The target was large ribosomal subunit protein uL29, from unclassified Candidatus Dependentiae.

Target sequence: MKEKKDLKKLDAVALKQEVDSLRKELFNLRLNKITGQVKDYTQFGKLKVQIARALTFITQQEQAKSQEFENKKS

Starting antibody Fv, with heavy (HC) and light (LC) chains each numbered sequentially: VH: QVQLVQSGAEVKKPGSSVKVSCKASGYTFSDFFMSWVRQAPGQGLEYLGIIDPLVLVPNYNEKFKGRVTITADKSTSTAYMELSSLRSEDTAVYYCARIPIGDDGTPDNREVWGQGTMVTVSS VL: DVVMTQSPLSLPVTLGQPASISCRSSQSLLKILGKSWLYWFQQRPGQSPRRLIYKASNRDSGVPDRFSGSGSGTDFTLKISRVEAEDVGVYYCMQFLTAQITFGQGTKLEIK

Computed backbone of the complex, before any changes:
């Protein structure tokens, strides 16, 4: 089982890279379903949740940067 | 009714690029992988690549890696295949085909092919 | 790459007679649970390909029962028990062991 990363500690660039990695992992699981090698489908849901969490953190960090930029203008 | 409708025939010069579209209807686009296969006149079938529209991750035939780009647009349920640096040997009919996921051949989960797109590369 | 080799490449058959097409892979297509990731396609003149057989021996929905697939590992056979005029076309085997899909050369079935 792949080790969970602490998404809270990643900046937006690292989060985008993690999303890319998780999407490739989900692709491989779906491909292995086609080839009959997947027995445990709970990993599909876990990967989808992890991707959603990472995208949420990206949005939160981009919002924080936008707020920081607005504050400096004032 | 499941359908894959491809864009029209194209005539291209050597060195240019072509982008073929494949519009899916009648099913949930992200539930199935989409593949691209070509067939030169009088020749057999040749695989180009596959894409998972759920995560937008492609996998390419190594022979074409660097020249082929496969993408998808979930909002229009459309897959695309772009082939660059065209040569006369790339003259072929290009097909998209839906790949079933799972172990059964039920009517709702069967393989479906587009009508094909003729691409002619001539100087 | 997994090389798929079909024989014969040309198959003239008399109407109502059986036909047999061989496909051999350069690597075993056998997976866990005894299934082989080998597929058979038919392409009628002027048409897109159509899948007939999935996982070596399973007929797709709507495929006539005169078509049957057999074999395991590296050696596979498509049989037509009684050839009909509508069966004219080119038949391809395909492996889907990994995402590097490959096809056989094709077997052209003609009525003699």
């Amino acid at each position: 089982m792949k080790e969970k990363k602490d998404l809270k500690k990643l900046d937006a660039v690292a989060l985008k890279q993690e999303v890319d990695s998780l999407r490739k992992e989900l692709f491989n699981l779906r491909l292995n379903k086609i080839t009959g090698q997947v027995k445990d489908y709970t990993q599909f849901g876990k990967l989808k949740v992890q991707i959603a969490r990472a995208l949420t953190f990206i949005t939160q960090q981009e919002q924080a940067k936008s707020q920081e930029f607005e504050n400096k203008k004032s | 009714q499941v359908q894959l409708v491809q864009s029209g025939a194209e005539v291209k010069k050597p060195g240019s690029s072509v982008k073929v579209s494949c519009k899916a209807s009648g099913y949930t686009f992200s539930d199935f992988f989409m593949s691209w296969v070509r067939q030169a006149p009088g020749q057999g079938l040749e695989y180009l690549g596959i894409i998972d529209p759920l995560v937008l991750v492609p996998n390419y035939n190594e022979k074409f890696k660097g020249r082929v780009t496969i993408t998808a647009d979930k909002s229009t349920s459309t897959a695309y295949m772009e082939l660059s640096s065209l040569r006369s040997e790339d003259t072929a009919v290009y097909y998209c085909a839906r790949i079933p996921i799972g172990d059964d051949g039920t009517p709702d989960n069967r393989e479906v092919w587009g009508q094909g797109t003729m691409v002619t590369v001539s100087s | 790459d997994v090389v798929m080799t079909q024989s014969p490449l040309s198959l003239p058959v008399t109407l109502g007679q059986p036909a047999s097409i061989s496909c051999r892979s350069s690597q075993s297509l056998l997976k866990i649970l005894g299934k082989s990731w080998l597929y058979w396609f038919q392409q009628r003149p002027g048409q897109s390909p159509r899948r007939l057989i999935y996982k070596a021996s399973n007929r797709d929905s709507g495929v006539p029962d005169r078509f049957s697939g057999s074999g395991s590992g590296t050696d596979f056979t498509l049989k037509i028990s009684r050839v009909e005029a509508e069966d004219v076309g080119v038949y391809y085997c395909m492996q889907f062991l990994t995402a590097q899909i490959t096809f056989g050369q094709g077997t052209k079935l003609e009525i003699k």

All structures and binding outcomes described here were computed, and none was measured.

## Trial 1: LC F96T

LC F96T, in CDR-L3, had a negative predicted effect relative to the starting design. The phenylalanine had rested against L31 and I34, two hydrophobic residues on a target helix. Threonine is smaller and more polar, and probably covered them less well, but the variant could not be placed reliably on the target.

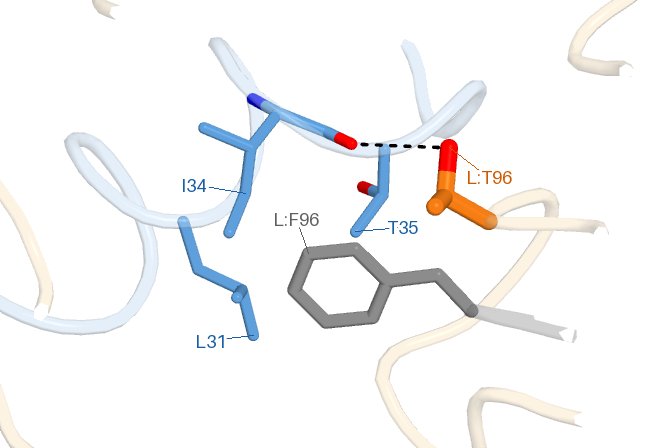
LC F96T beside target L31, I34 and T35, with the old side chain in gray, the new one in orange and target residues in blue. Only one of the repeated predictions is pictured each time, with dashes for its possible hydrogen bonds; the text goes by what most predictions agree on, which may be fewer bonds.

## Trial 2: LC F96N

With LC F96N, the predicted effect was strongly negative, and again no dependable binding arrangement emerged. An amide is a poor partner for target L31 and I34, and the two replacements together suggested that this patch prefers a large, nonpolar side chain. The phenylalanine stayed.

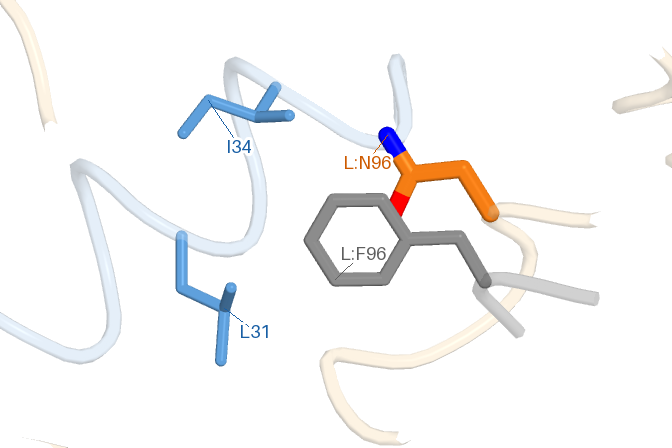
LC F96N beside target L31 and I34.

## Trial 3: HC V55Q

HC V55Q, in CDR-H2, produced a large negative predicted effect. Valine had nestled against target R23, L26 and F27. The longer, polar glutamine may have fitted badly on this largely greasy surface, though the modelled complex was too uncertain to tell. Valine was retained.

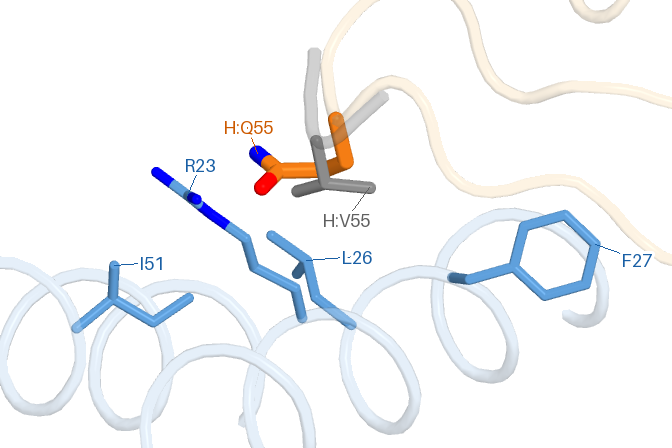
HC V55Q with target R23, L26, F27 and I51.

## Trial 4: HC S30N

The predicted effect of HC S30N, in CDR-H1, was neutral. Both residues hydrogen-bonded to target R30 through their backbone, which may explain why the side chain mattered little. A contact between HC I101 in CDR-H3 and target K33 disappeared without evident cost. The mutation was not kept.

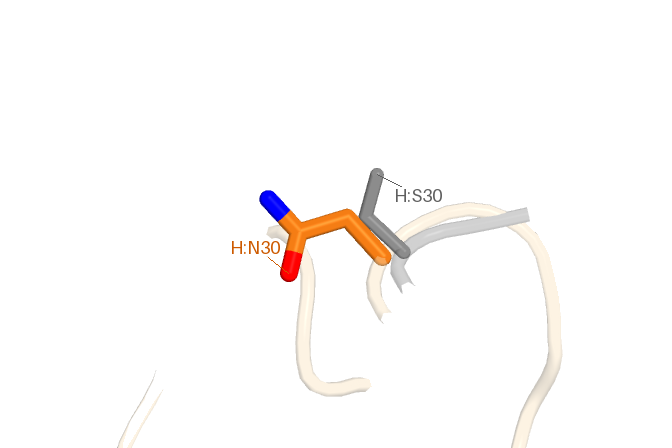
HC S30N, with no target residue near enough to draw.

## Trial 5: LC L97Q

LC L97Q, in CDR-L3, left the prediction essentially unchanged. Leucine had only grazed target T35, while the glutamine's backbone formed a hydrogen bond to target Q37. The exchange brought no apparent advantage, so the starting design remained the best design so far.

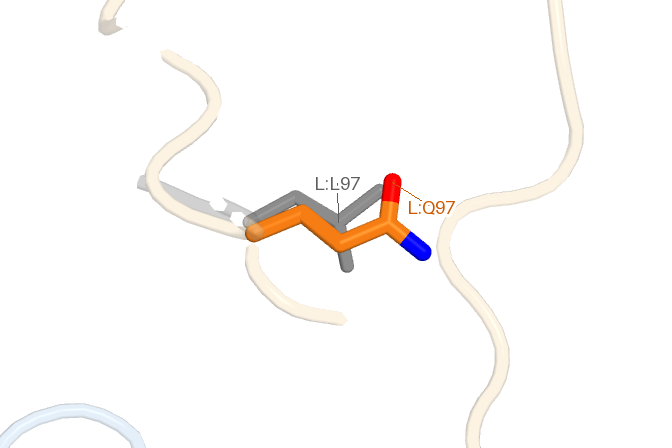
LC L97Q, with no target residue within drawing distance.

## Trial 6: LC K31N

For LC K31N, in CDR-L1, the predicted effect was positive. Lysine had lain against Q37 in a target loop, whereas asparagine hydrogen-bonded to the backbone of neighbouring target G36. Loops often leave backbone groups available for bonding, and a short, neutral amide may suit them better than a long, flexible, charged side chain. This variant became the best design so far.

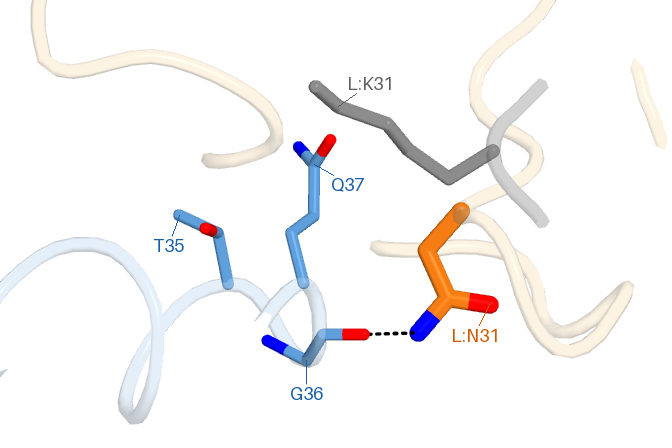
LC K31N beside target T35, G36 and Q37.

## Trial 7: HC S30T and HC D52Y

Together, HC S30T in CDR-H1 and HC D52Y in CDR-H2 had a positive predicted effect. Aspartate had contacted target F27 and formed a salt bridge with target R30. Tyrosine gave up the salt bridge but still touched both residues and also reached target L26 and F44. HC T30 made no consistent contact, and HC D31 took over the backbone hydrogen bond to target R30.

Nearby, HC I50 met target F27 and HC I101 moved from target K33 to R30, while HC L54 lost target R30 and HC V55 lost target F27. Broader hydrophobic coverage was a plausible explanation, but this trial alone could not separate the two mutations. Both were carried forward.

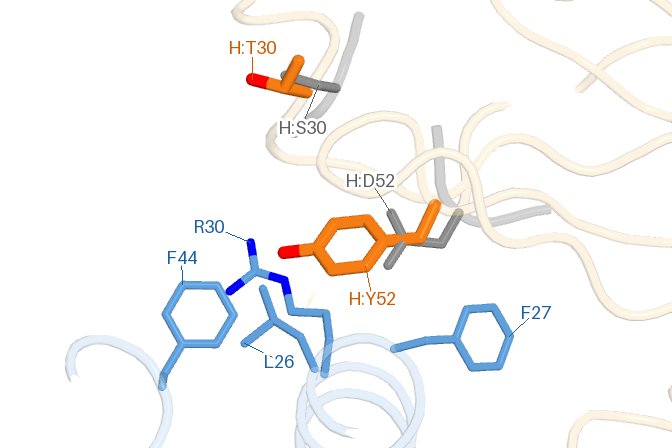
HC D52Y and HC S30T with target L26, F27, R30 and F44.

## Trial 8: HC Y52D

HC Y52D restored the aspartate while keeping HC T30, and its predicted effect was negative. The salt bridge to target R30 returned and most neighbouring contacts reverted, but this position no longer reached target L26 or F44. The comparison isolated a benefit from tyrosine, suggesting that a broad aromatic contact was worth more here than a charge pair. Tyrosine stayed.

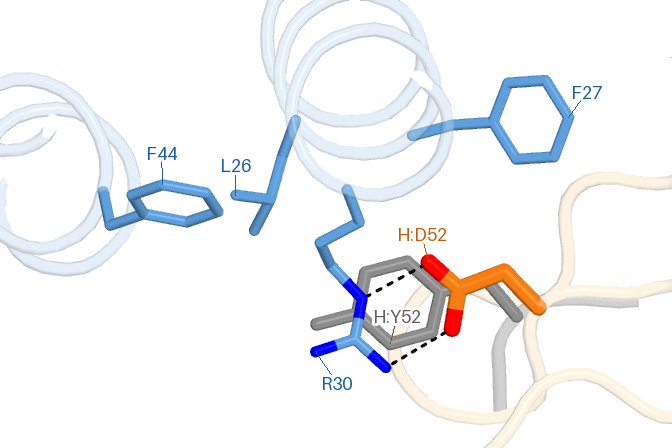
HC Y52D with target L26, F27, R30 and F44.

## Trial 9: LC L33N

LC L33N, in CDR-L1, had no appreciable predicted effect. Leucine and asparagine each merely brushed target G36, so there was probably little for a change in polarity to gain or disturb. The best design so far kept its leucine.

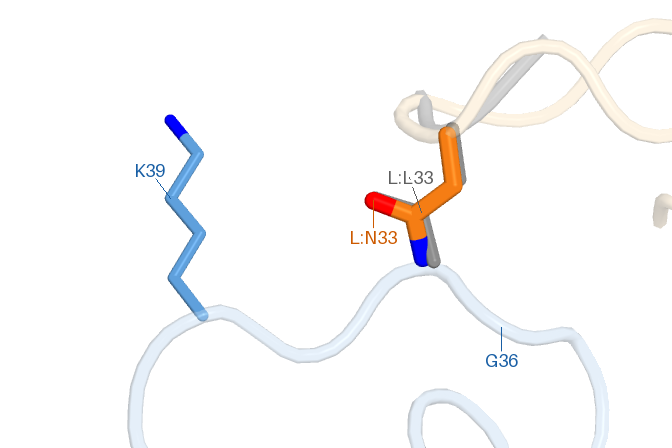
LC L33N near target G36 and K39.

## Trial 10: HC Y52D and LC N31D

Combining HC Y52D with LC N31D gave a strongly negative predicted effect. The pair removed both the ring that spanned target L26, F27, R30 and F44 and the amide that bonded to target G36. No trustworthy structure showed what replaced those contacts. HC Y52D had already been unfavourable alone, but this trial did not establish each mutation's share. Neither was kept.

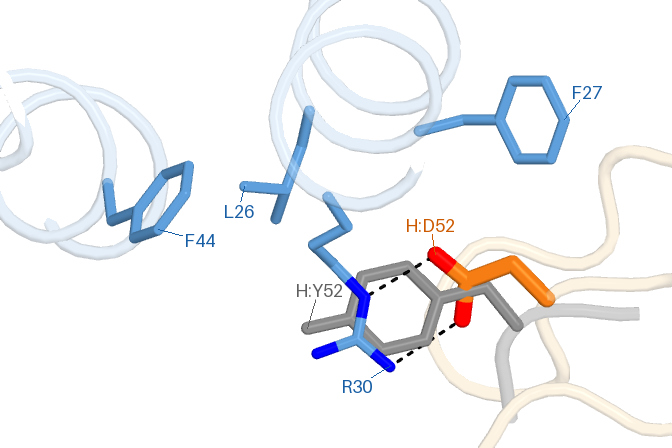
HC Y52D from this pair, beside target L26, F27, R30 and F44.

## Trial 11: HC L54Y and LC N31Y

HC L54Y in CDR-H2 and LC N31Y in CDR-L1 jointly had a large negative predicted effect. HC Y54 kept leucine's contact with target K48 and added target L26. LC Y31 lay against target G36 and Q37 but lacked asparagine's hydrogen bond to the G36 backbone. LC W37 also lost a hydrogen bond to the backbone of target I34.

The added packing may not have compensated for the missing bonds, although neither mutation could be blamed individually. Both were dropped.

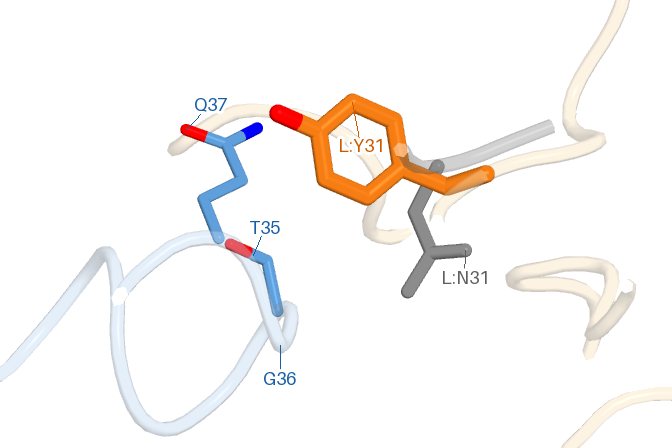
LC N31Y beside target T35, G36 and Q37.

## Trial 12: LC N31D

On its own, LC N31D had a strongly negative predicted effect. Asparagine had touched target G36 and bonded to its backbone. Aspartate is nearly the same shape, but its charged side chain cannot donate a hydrogen bond and may be unwelcome near backbone carbonyls. That remained an inference, since the variant's placement was uncertain. Asparagine was retained.

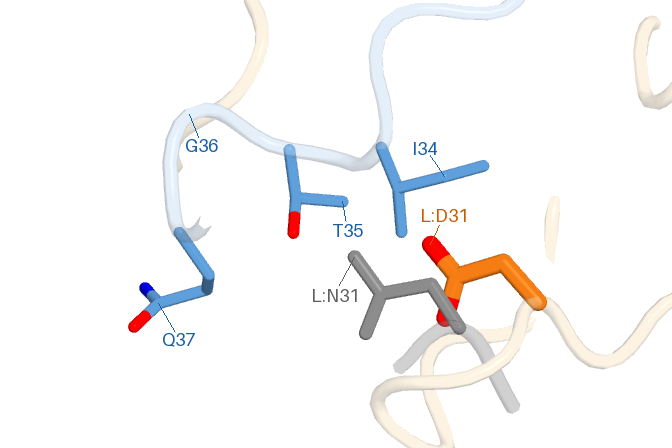
LC N31D with target I34, T35, G36 and Q37.

## Trial 13: HC F33I and LC N31Y

The predicted effect of HC F33I, in CDR-H1, together with LC N31Y was strongly negative. HC F33 had covered target F27, R30, L31 and I34, a stretch that the smaller isoleucine might struggle to span. The pair also removed the amide facing target G36. Without a reliable structure or either single mutation for comparison, the cause stayed unresolved, and the pair was set aside.

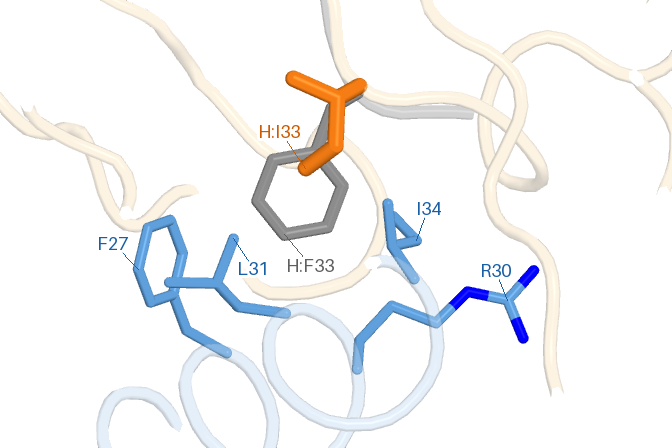
HC F33I, with the variant overlaid on the earlier design's pose, beside target F27, R30, L31 and I34.

## Trial 14: LC W37N

LC W37N, in CDR-L1, had a positive predicted effect. In the best design so far, tryptophan had bonded to the backbone of target I34 and leaned on target T35 and G36. Asparagine kept the T35 contact and hydrogen-bonded to that residue's backbone instead.

Around it, LC N31 gained contact with target Q37, LC I32 with target V38, and LC L33 with target G36, although LC N31 lost its bond to the G36 backbone. Removing the bulky ring may have let CDR-L1 settle more closely along the target loop. The mutation was carried forward.

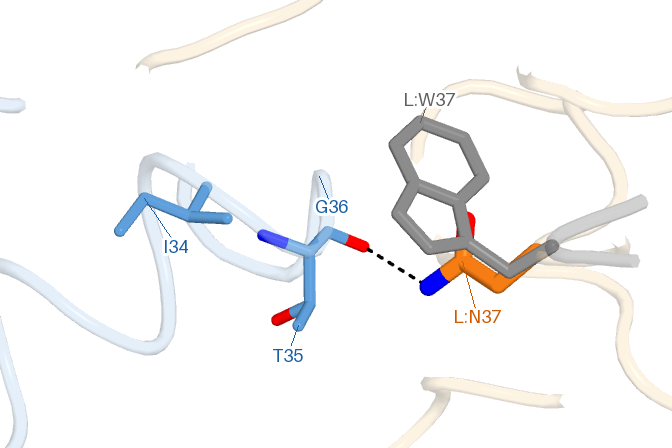
LC W37N beside target I34, T35 and G36.

## Trial 15: HC I50L

For HC I50L, in CDR-H2, the predicted effect was negligible. Both side chains touched target F27, and their matching size and hydrophobic character probably made them interchangeable. Isoleucine stayed.

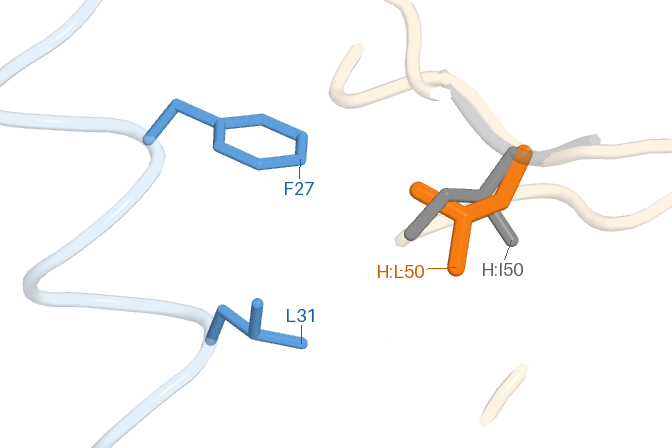
HC I50L near target F27 and L31.

## The final design

The best design overall came from trial 14 and carried HC S30T, HC D52Y, LC K31N and LC W37N. Relative to the start, their combined predicted effect was strongly positive, and the interface was modelled with confidence.

Final sequence: VH: QVQLVQSGAEVKKPGSSVKVSCKASGYTFTDFFMSWVRQAPGQGLEYLGIIYPLVLVPNYNEKFKGRVTITADKSTSTAYMELSSLRSEDTAVYYCARIPIGDDGTPDNREVWGQGTMVTVSS VL: DVVMTQSPLSLPVTLGQPASISCRSSQSLLNILGKSNLYWFQQRPGQSPRRLIYKASNRDSGVPDRFSGSGSGTDFTLKISRVEAEDVGVYYCMQFLTAQITFGQGTKLEIK

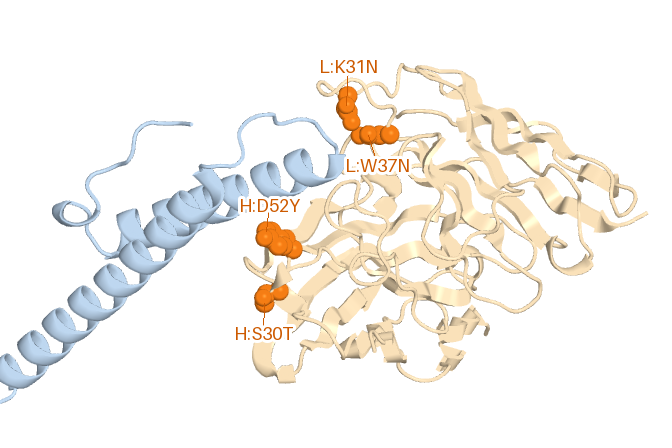
The final complex, with the target in pale blue, the binder in pale orange and side chains that differ from the start as orange spheres.

## What this target wants

On the target's helical surface, the predictions favoured aromatic and nonpolar side chains. HC Y52 covered target L26, F27, R30 and F44, HC V55 met target R23 and L26, and LC F96 met target L31, I34 and T35. HC F33 also sat centrally, though it was never changed alone.

Around the target loop, they favoured small, neutral amides. In the final model, LC N31 and LC N37 both hydrogen-bonded to the backbone of target T35, while LC I32 bonded to target G36 and Q37 and lay along Q37, V38 and K39.

The mutations tried at HC 50, LC 33 and LC 97 made little difference. The predictions argued against polar replacements at HC 55 and LC 96, against trading the HC 52 ring for a salt bridge, and against a charge at LC 31, especially a negative one.